Fitting an antibody to the helix and loops of an acylphosphatase

How does an antibody grip a surface that is greasy in one place, charged in the next and little more than backbone in another? This site on an acylphosphatase from an unclassified Arthrobacter posed that problem. A helix displayed aromatic rings among charged side chains, and glycine-rich loops lay alongside. Every change in binding described here, like every structure, came from computation and was not measured.

The target sequence: MAGHDGSASDSVRLDARVFGVVQGVGFRFWTMGKAEELGLTGEVKNLDDGSVAVVAEGPEPQVRDLLDWLNSGRTPGRVERVDNELSAAEGRFRGFNAR

The starting antibody variable domains: VH: EVQLQQSGPELVKPGASVKMSCKASGYTFTLYIIHWVKQKPGQGLEWIGYILPSNDYTKYNEKFKGKATLTSDKSSSTAYMELSSLTSEDSAVYYCARHDDDEYWGQGTLVTVSA VL: DIVMTQSPATLSVTPGDRVSLSCRASQSISYFLHWYRQKSHESPRLLIKYISERESGIPSRFSGSGSGSDFTLSINSVEPEDVGVYYCQNIYRFRFTFGSGTKLEIK

Backbone model:
Amino acid sequence: MAGHDGSASDSVRLDARVFGVVQGVGFRFWTMGKAEELGLTGEVKNLDDGSVAVVAEGPEPQVRDLLDWLNSGRTPGRVERVDNELSAAEGRFRGFNAR
Amino acid sequence: EVQLQQSGPELVKPGASVKMSCKASGYTFTLYIIHWVKQKPGQGLEWIGYILPSNDYTKYNEKFKGKATLTSDKSSSTAYMELSSLTSEDSAVYYCARHDDDEYWGQGTLVTVSA
Amino acid sequence: DIVMTQSPATLSVTPGDRVSLSCRASQSISYFLHWYRQKSHESPRLLIKYISERESGIPSRFSGSGSGSDFTLSINSVEPEDVGVYYCQNIYRFRFTFGSGTKLEIK
């Protein structure tokens, strides 16, 4: 089930910041793939300090699965820390994009 | 400077197993996913699966589950693929590749299955 | 699963010709499409990533276009060293499927 088919009031938003060796290793590609698998909308972006920002919206179980995956050791690179916050979804994304 | 050096050709009998290697150099082995690709003579490319060497996490094309097994050895920076229960359909060149922001391929390992 | 269909299967041309190679996905793969060339007895070589991003060292005569499920590799003036088999590759959602290939030959 795709997360963007649900009610915005039932959806959550993950704002995550991923630190480590996470740029230049395929990390954004794999994050997009995982988010699409889970039916989530949002985006993944390389930041100037070498970290990666991940925003994901959808049903809370799938959003938490993405967060778990970011911490799982199943990503390319080396994830050292994931700072994150969950909030109510804003409903502003139409897919999952890399920037 | 980045290189993926694959083991030499194999001539094997039906029913046997074969294990080939892909030695990486010029980069930090554990940071990058290694893919394996099959190419039968005169045919196209077929993705087998990938491995993440940091913890040996793997994912396989469903067609190759039970046929191919991917492993790695961090201390030698080497990825391995084992093919089991060989038949003539397994005769092919097998490539390892690093597919990320950049693209690197090994030179291929020819496997010939012959009675 | 996503099927990648390439056409034509074989293309015989004269040096200097402009050519277009077609790749069609059975469903949308967004922009997750790469192009490779494989010369005889060599490993595949990435030419273009994400539809249109030319790899370092690839001549400007190669370009890619398309979106969603229809993609084209163009060579605006074919040279003899361009002989080989060209593959498109879908990389969407960890489904790394190659097209059937287009063989480019020089007359």

Numbering runs sequentially along each chain. Antibody residues are marked heavy-chain or light-chain, and all others belong to the target.

The first mutant carried light-chain F94M, replacing a phenylalanine that lay against W30, G33 and K34 on the helix. The modelled interaction got stronger, and this became the best design so far. Methionine kept the same partners, while heavy-chain H35 reached W30 and heavy-chain D101 lost a hydrogen bond to the G24 backbone. A flexible side chain may have let the helix settle more comfortably.

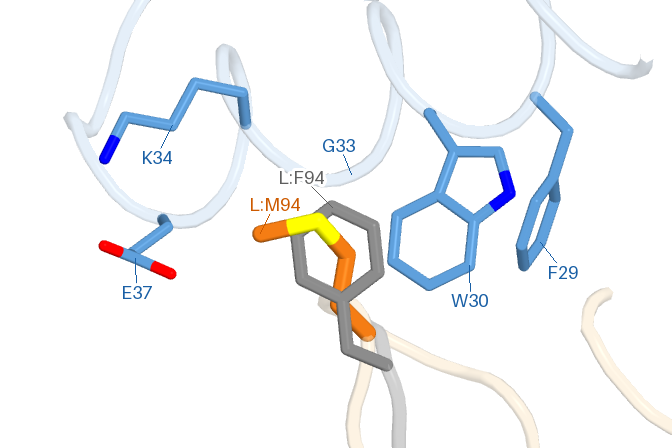
Light-chain F94M beside target W30, G33 and K34, with the old side chain gray, the new one orange and target residues blue. In every panel, a dashed line is a polar contact in that particular model; the text counts only contacts that most of the models share.

Next came heavy-chain H35Q and Y50F, both at residues touching W30, together with light-chain I91L, at a contact with F29. The mutant ranked worse. The new phenylalanine and leucine kept those contacts, but glutamine had no steady partner, and light-chain F96 also let go of W30. Looser packing around that tryptophan probably outweighed gains elsewhere, including a salt bridge from heavy-chain D101 to R28.

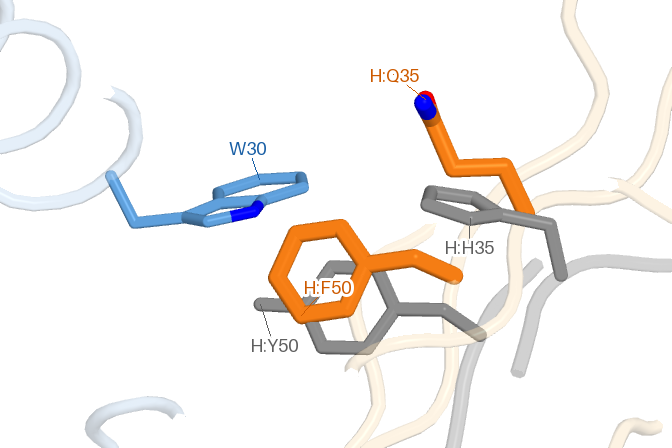
Heavy-chain Y50F and H35Q around target W30.

Heavy-chain L31K, I33M and Y50F were then combined. The leucine had touched V21 and G77, with a hydrogen bond between its backbone and that of G77; the isoleucine had met W30 and P76, and the tyrosine W30. By the model, binding became far less likely. No reliable arrangement of the complex emerged, so contacts could not explain the loss.

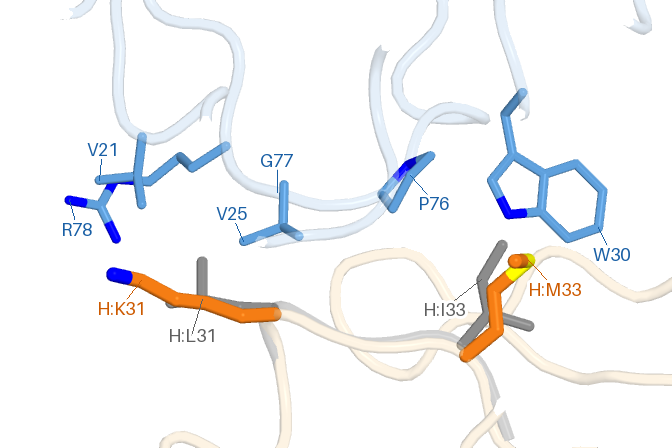
Heavy-chain L31K and I33M, overlaid on the earlier pose, near target V21, W30, P76 and G77.

Light-chain M94T put a short, polar threonine where methionine spanned W30, G33 and K34. The ranking hardly moved, and methionine stayed. Threonine touched F29 and W30 instead, apparently trading one patch of the helix for another of similar worth.

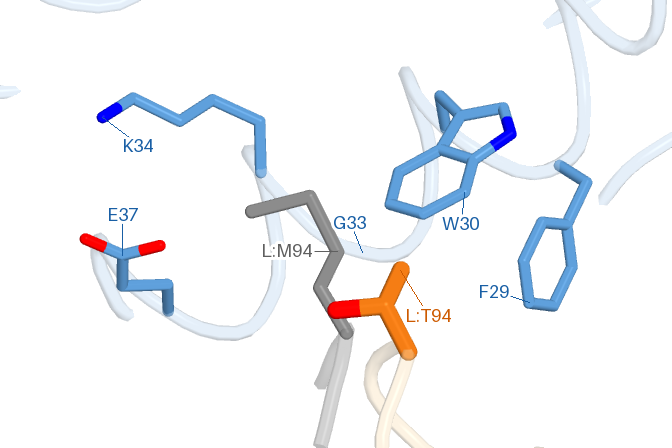
Light-chain M94T with target F29, W30, G33 and K34.

Light-chain M94Y changed that same helix contact, alongside heavy-chain L31E at the leucine next to V21 and G77. The modelled interaction became far weaker, and the antibody could not be placed with confidence. Burying a carboxylate beside valine may have been costly, but its effect could not be separated from the tyrosine's.

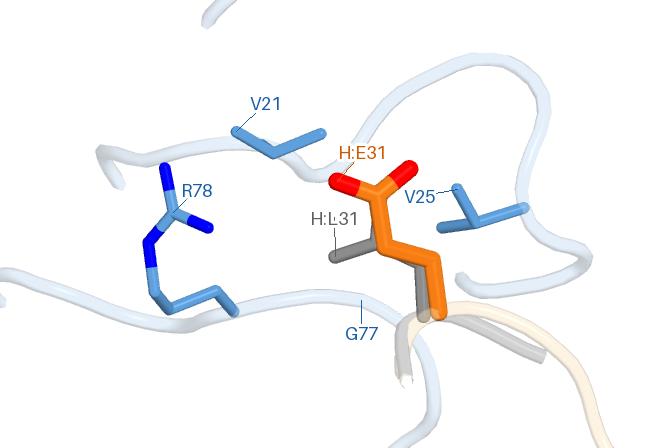
Heavy-chain L31E, overlaid on the earlier pose, near target V21, V25 and G77.

Another mutant paired heavy-chain I33H, where isoleucine met W30 and P76, with light-chain F96Y, where phenylalanine covered F29 and W30. It ranked worse. Histidine preserved the packing and added a hydrogen bond to the R74 backbone, but tyrosine only grazed W30. Although other residues moved onto F29, the added hydroxyl may have been unwelcome among these nonpolar rings.

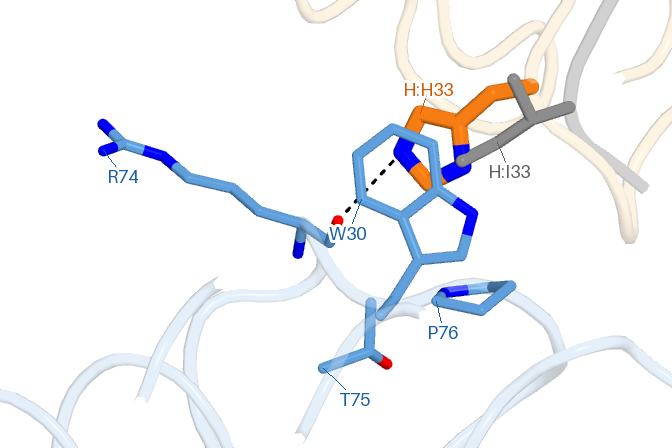
Heavy-chain I33H with target W30, R74 and P76.

Heavy-chain Y57L, on its own, exchanged a tyrosine lying against R74. This made binding far less likely, by the model. Leucine still reached R74, but heavy-chain L52 no longer did; heavy-chain H35 also left W30, and heavy-chain Y32 lost a hydrogen bond to the G24 backbone. A flat ring can stack against arginine's guanidinium group, and that support may have positioned the neighboring loops.

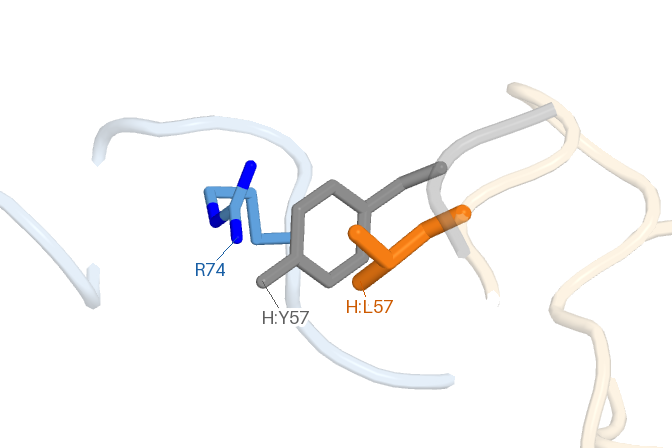
Heavy-chain Y57L beside target R74.

Heavy-chain I33H returned at the contact with W30 and P76, now with light-chain F32Y, whose phenylalanine rested on M32 and E36. The modelled interaction strengthened, and both substitutions were kept. Histidine held the isoleucine's partners. Tyrosine retained its packing and added hydrogen bonds to E36 and to the backbone of target F96, while light-chain Y31 reached M32. Those bonds offered a plausible explanation, although neither substitution was tested alone.

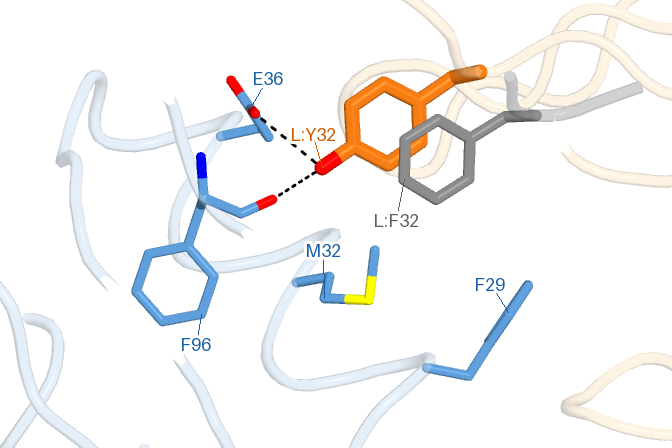
Light-chain F32Y with target M32, E36 and F96.

From there, heavy-chain H33Y was joined by light-chain Y32R and Y50P. The histidine had touched W30 and P76; light-chain Y32 had made the hydrogen bonds just described, and both light-chain tyrosines had leaned on M32. This mutant ranked better and became the best design so far. Heavy-chain Y33 kept the packing and hydrogen-bonded to the R74 backbone. Light-chain R32 stayed against M32 and E36, exchanging the hydrogen bonds for a salt bridge to E36, while proline made no lasting contact. The new polar interactions probably repaid the reduced coverage of M32, but the credit could not be divided.

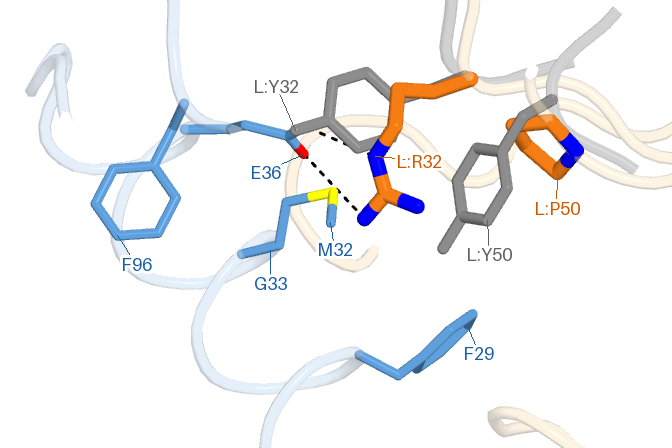
Light-chain Y32R and Y50P near target F29, M32 and E36.

Heavy-chain Y33R then replaced the tyrosine that joined W30, P76 and the R74 backbone. A far weaker modelled interaction resulted. Arginine kept W30 and the hydrogen bond but lost P76, which isoleucine, histidine and tyrosine had all touched. That loss, perhaps with the cost of a positive charge near R74, was the likely reason.

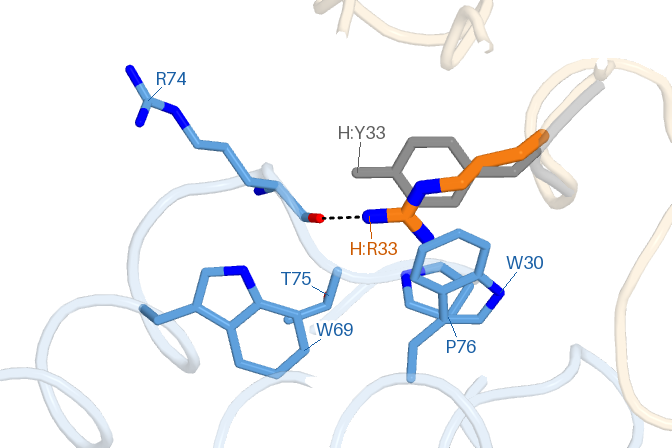
Heavy-chain Y33R with target W30, R74 and P76.

The next mutant combined heavy-chain D100T and D101F with light-chain Y92L. The first aspartate had brushed V25, G26 and F29, the second had formed a salt bridge with R28, and the tyrosine had touched E36. It ranked far worse. Threonine now met G26, phenylalanine met F29, and leucine remained on E36. The new packing seemingly could not replace the charge pairing with R28.

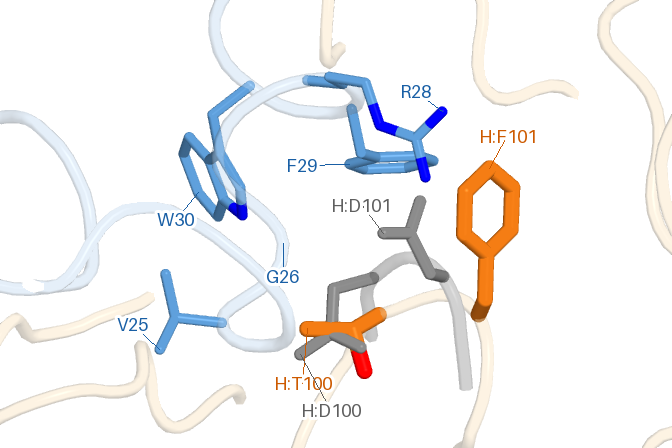
Heavy-chain D100T and D101F near target G26, R28 and F29.

Heavy-chain Y32F removed the hydroxyl from a ring that covered G24 and V25 and hydrogen-bonded to the G24 backbone. With it came light-chain I91V, beside F29, and light-chain Y92K, beside E36. Binding was about as likely as before, by the model, and none was retained. All three kept their packing, though the bond to G24 disappeared and lysine formed no salt bridge. Either that bond mattered little or the other substitutions offset its loss.

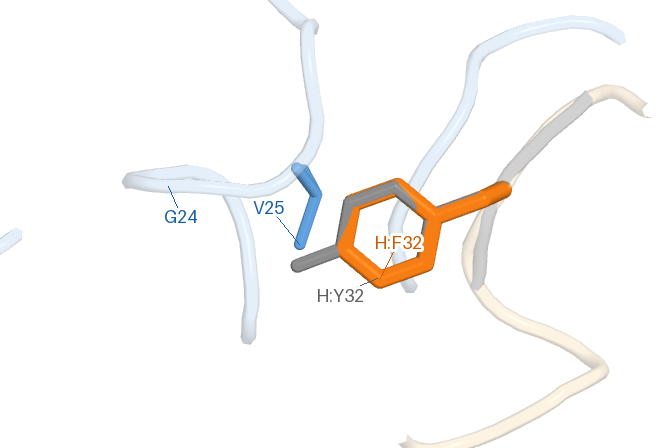
Heavy-chain Y32F beside target G24 and V25.

Heavy-chain Y32F, at the same contact with G24 and V25, was also paired with heavy-chain L52Q, where leucine lay against R74. The modelled interaction got weaker. The bond to G24 was again missing, while glutamine still touched R74. Since the phenylalanine had been tolerated in other company, suspicion fell on glutamine, a more polar partner for the arginine's hydrocarbon stem.

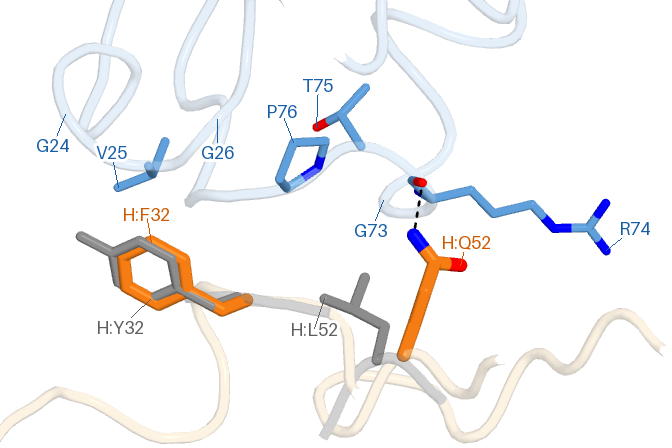
Heavy-chain L52Q and Y32F with target G24, V25 and R74.

Heavy-chain L31W and Y57F arrived with light-chain Y92E. The leucine by now sat against V25 and G77, and the tyrosines against R74 and E36, respectively. The model judged this mutant less likely to bind. Tryptophan kept the backbone bond to G77 and also reached V21, and phenylalanine stayed on R74. The new glutamate, however, lay close to E36, making repulsion between like charges the most evident suspect.

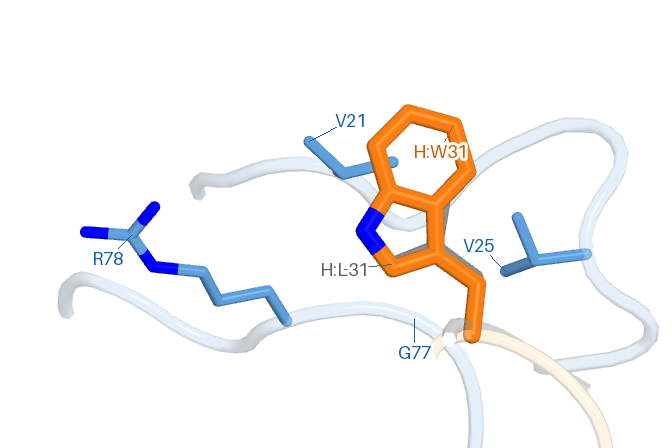
Heavy-chain L31W with target V21, V25 and G77.

Heavy-chain Y32R, H99F and D100W changed the tyrosine on G24 and V25, a histidine that skimmed F29 and W30, and the aspartate loosely near V25, G26 and F29. The ranking was far worse. Arginine held only V25, phenylalanine found no stable partner, and tryptophan met F29. Light-chain F96 lost F29, and light-chain Y31 lost a hydrogen bond to N97, suggesting that the extra bulk had displaced the light chain's contacts.

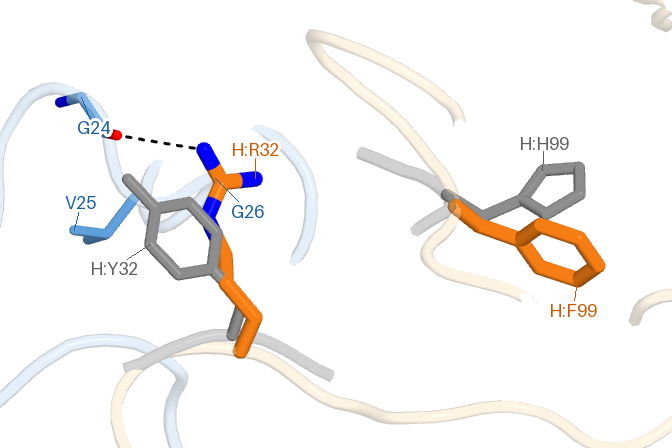
Heavy-chain Y32R and H99F near target G24, V25 and G26.

Heavy-chain Y32E and L52S were tried with light-chain R32N. The old residues had engaged, in turn, G24 and V25, R74, and M32 and E36. Binding became much less likely, by the model, and no trustworthy structure was available to inspect. The smaller side chains may have surrendered packing, and neutral asparagine could not have kept the salt bridge to E36.

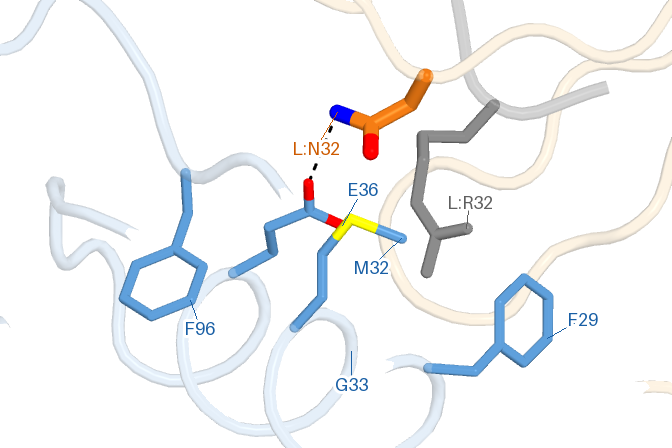
Light-chain R32N with target M32, E36 and F96.

Heavy-chain L31F, Y32N and L52P altered the leucine on V25 and G77, the tyrosine on G24 and V25, and the leucine on R74. The modelled interaction weakened sharply. Phenylalanine preserved its predecessor's contacts and added V21. Asparagine hydrogen-bonded to the V25 backbone but lost the ring's packing, and proline fell out of steady contact. Reduced coverage of both target loops was a reasonable explanation.

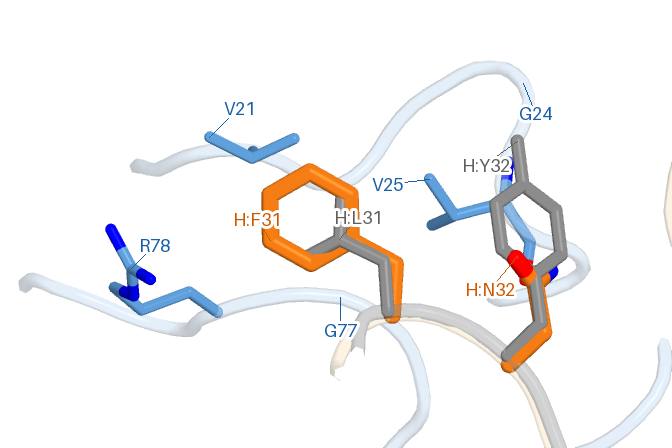
Heavy-chain L31F and Y32N with target V21, G24, V25 and G77.

Heavy-chain Y33W, H99W and D101F replaced the tyrosine on W30, P76 and R74, the histidine skimming F29 and W30, and the aspartate paired with R28. This mutant ranked far worse. Heavy-chain W33 kept the tyrosine's interactions, and heavy-chain W99 made a backbone hydrogen bond to W30, but phenylalanine had no consistent partner. The salt bridge vanished, heavy-chain Y50 left W30, and light-chain F96 left F29. Crowding and the lost charge may both have contributed.

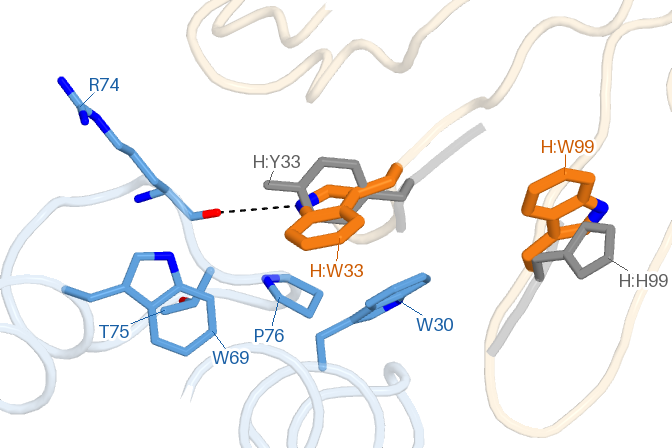
Heavy-chain Y33W and H99W near target W30, R74 and P76.

The best design overall therefore carried heavy-chain I33Y with light-chain F32R, Y50P and F94M. It ranked far better than the start, and its interface was predicted with confidence.

Its sequence: VH: EVQLQQSGPELVKPGASVKMSCKASGYTFTLYYIHWVKQKPGQGLEWIGYILPSNDYTKYNEKFKGKATLTSDKSSSTAYMELSSLTSEDSAVYYCARHDDDEYWGQGTLVTVSA VL: DIVMTQSPATLSVTPGDRVSLSCRASQSISYRLHWYRQKSHESPRLLIKPISERESGIPSRFSGSGSGSDFTLSINSVEPEDVGVYYCQNIYRMRFTFGSGTKLEIK

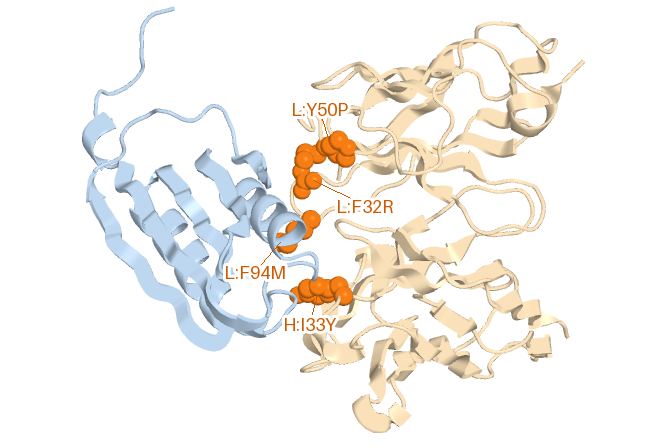
The final complex, with the target pale blue, the antibody pale orange and side chains that differ from the start as orange spheres.

What the predictions favored was a snug, largely nonpolar cradle for F29 and W30, built from heavy-chain Y33, H35 and Y50 and light-chain I91, M94 and F96. Heavy-chain position 33 was best served by an uncharged side chain reaching both W30 and P76, with tyrosine also bonding to the R74 backbone. At light-chain position 94, methionine or threonine suited the helix better than phenylalanine. Against the loops, the preferred designs kept a hydrophobic heavy-chain L31 with its backbone bond to G77, an aromatic ring at heavy-chain position 32, and heavy-chain L52 and Y57 around R74, where the case for a ring at position 57 was particularly direct.

Around that core, the predictions favored complementary charges: light-chain R32 for E36, heavy-chain D101 for R28, and heavy-chain K59, which was never varied, for E37. The clearest things to avoid were arginine at heavy-chain position 33 and leucine at heavy-chain position 57. Combined substitutions also argued, less directly, against a charge at heavy-chain position 31, an acid beside E36, and bulky aromatics at heavy-chain positions 99 to 101.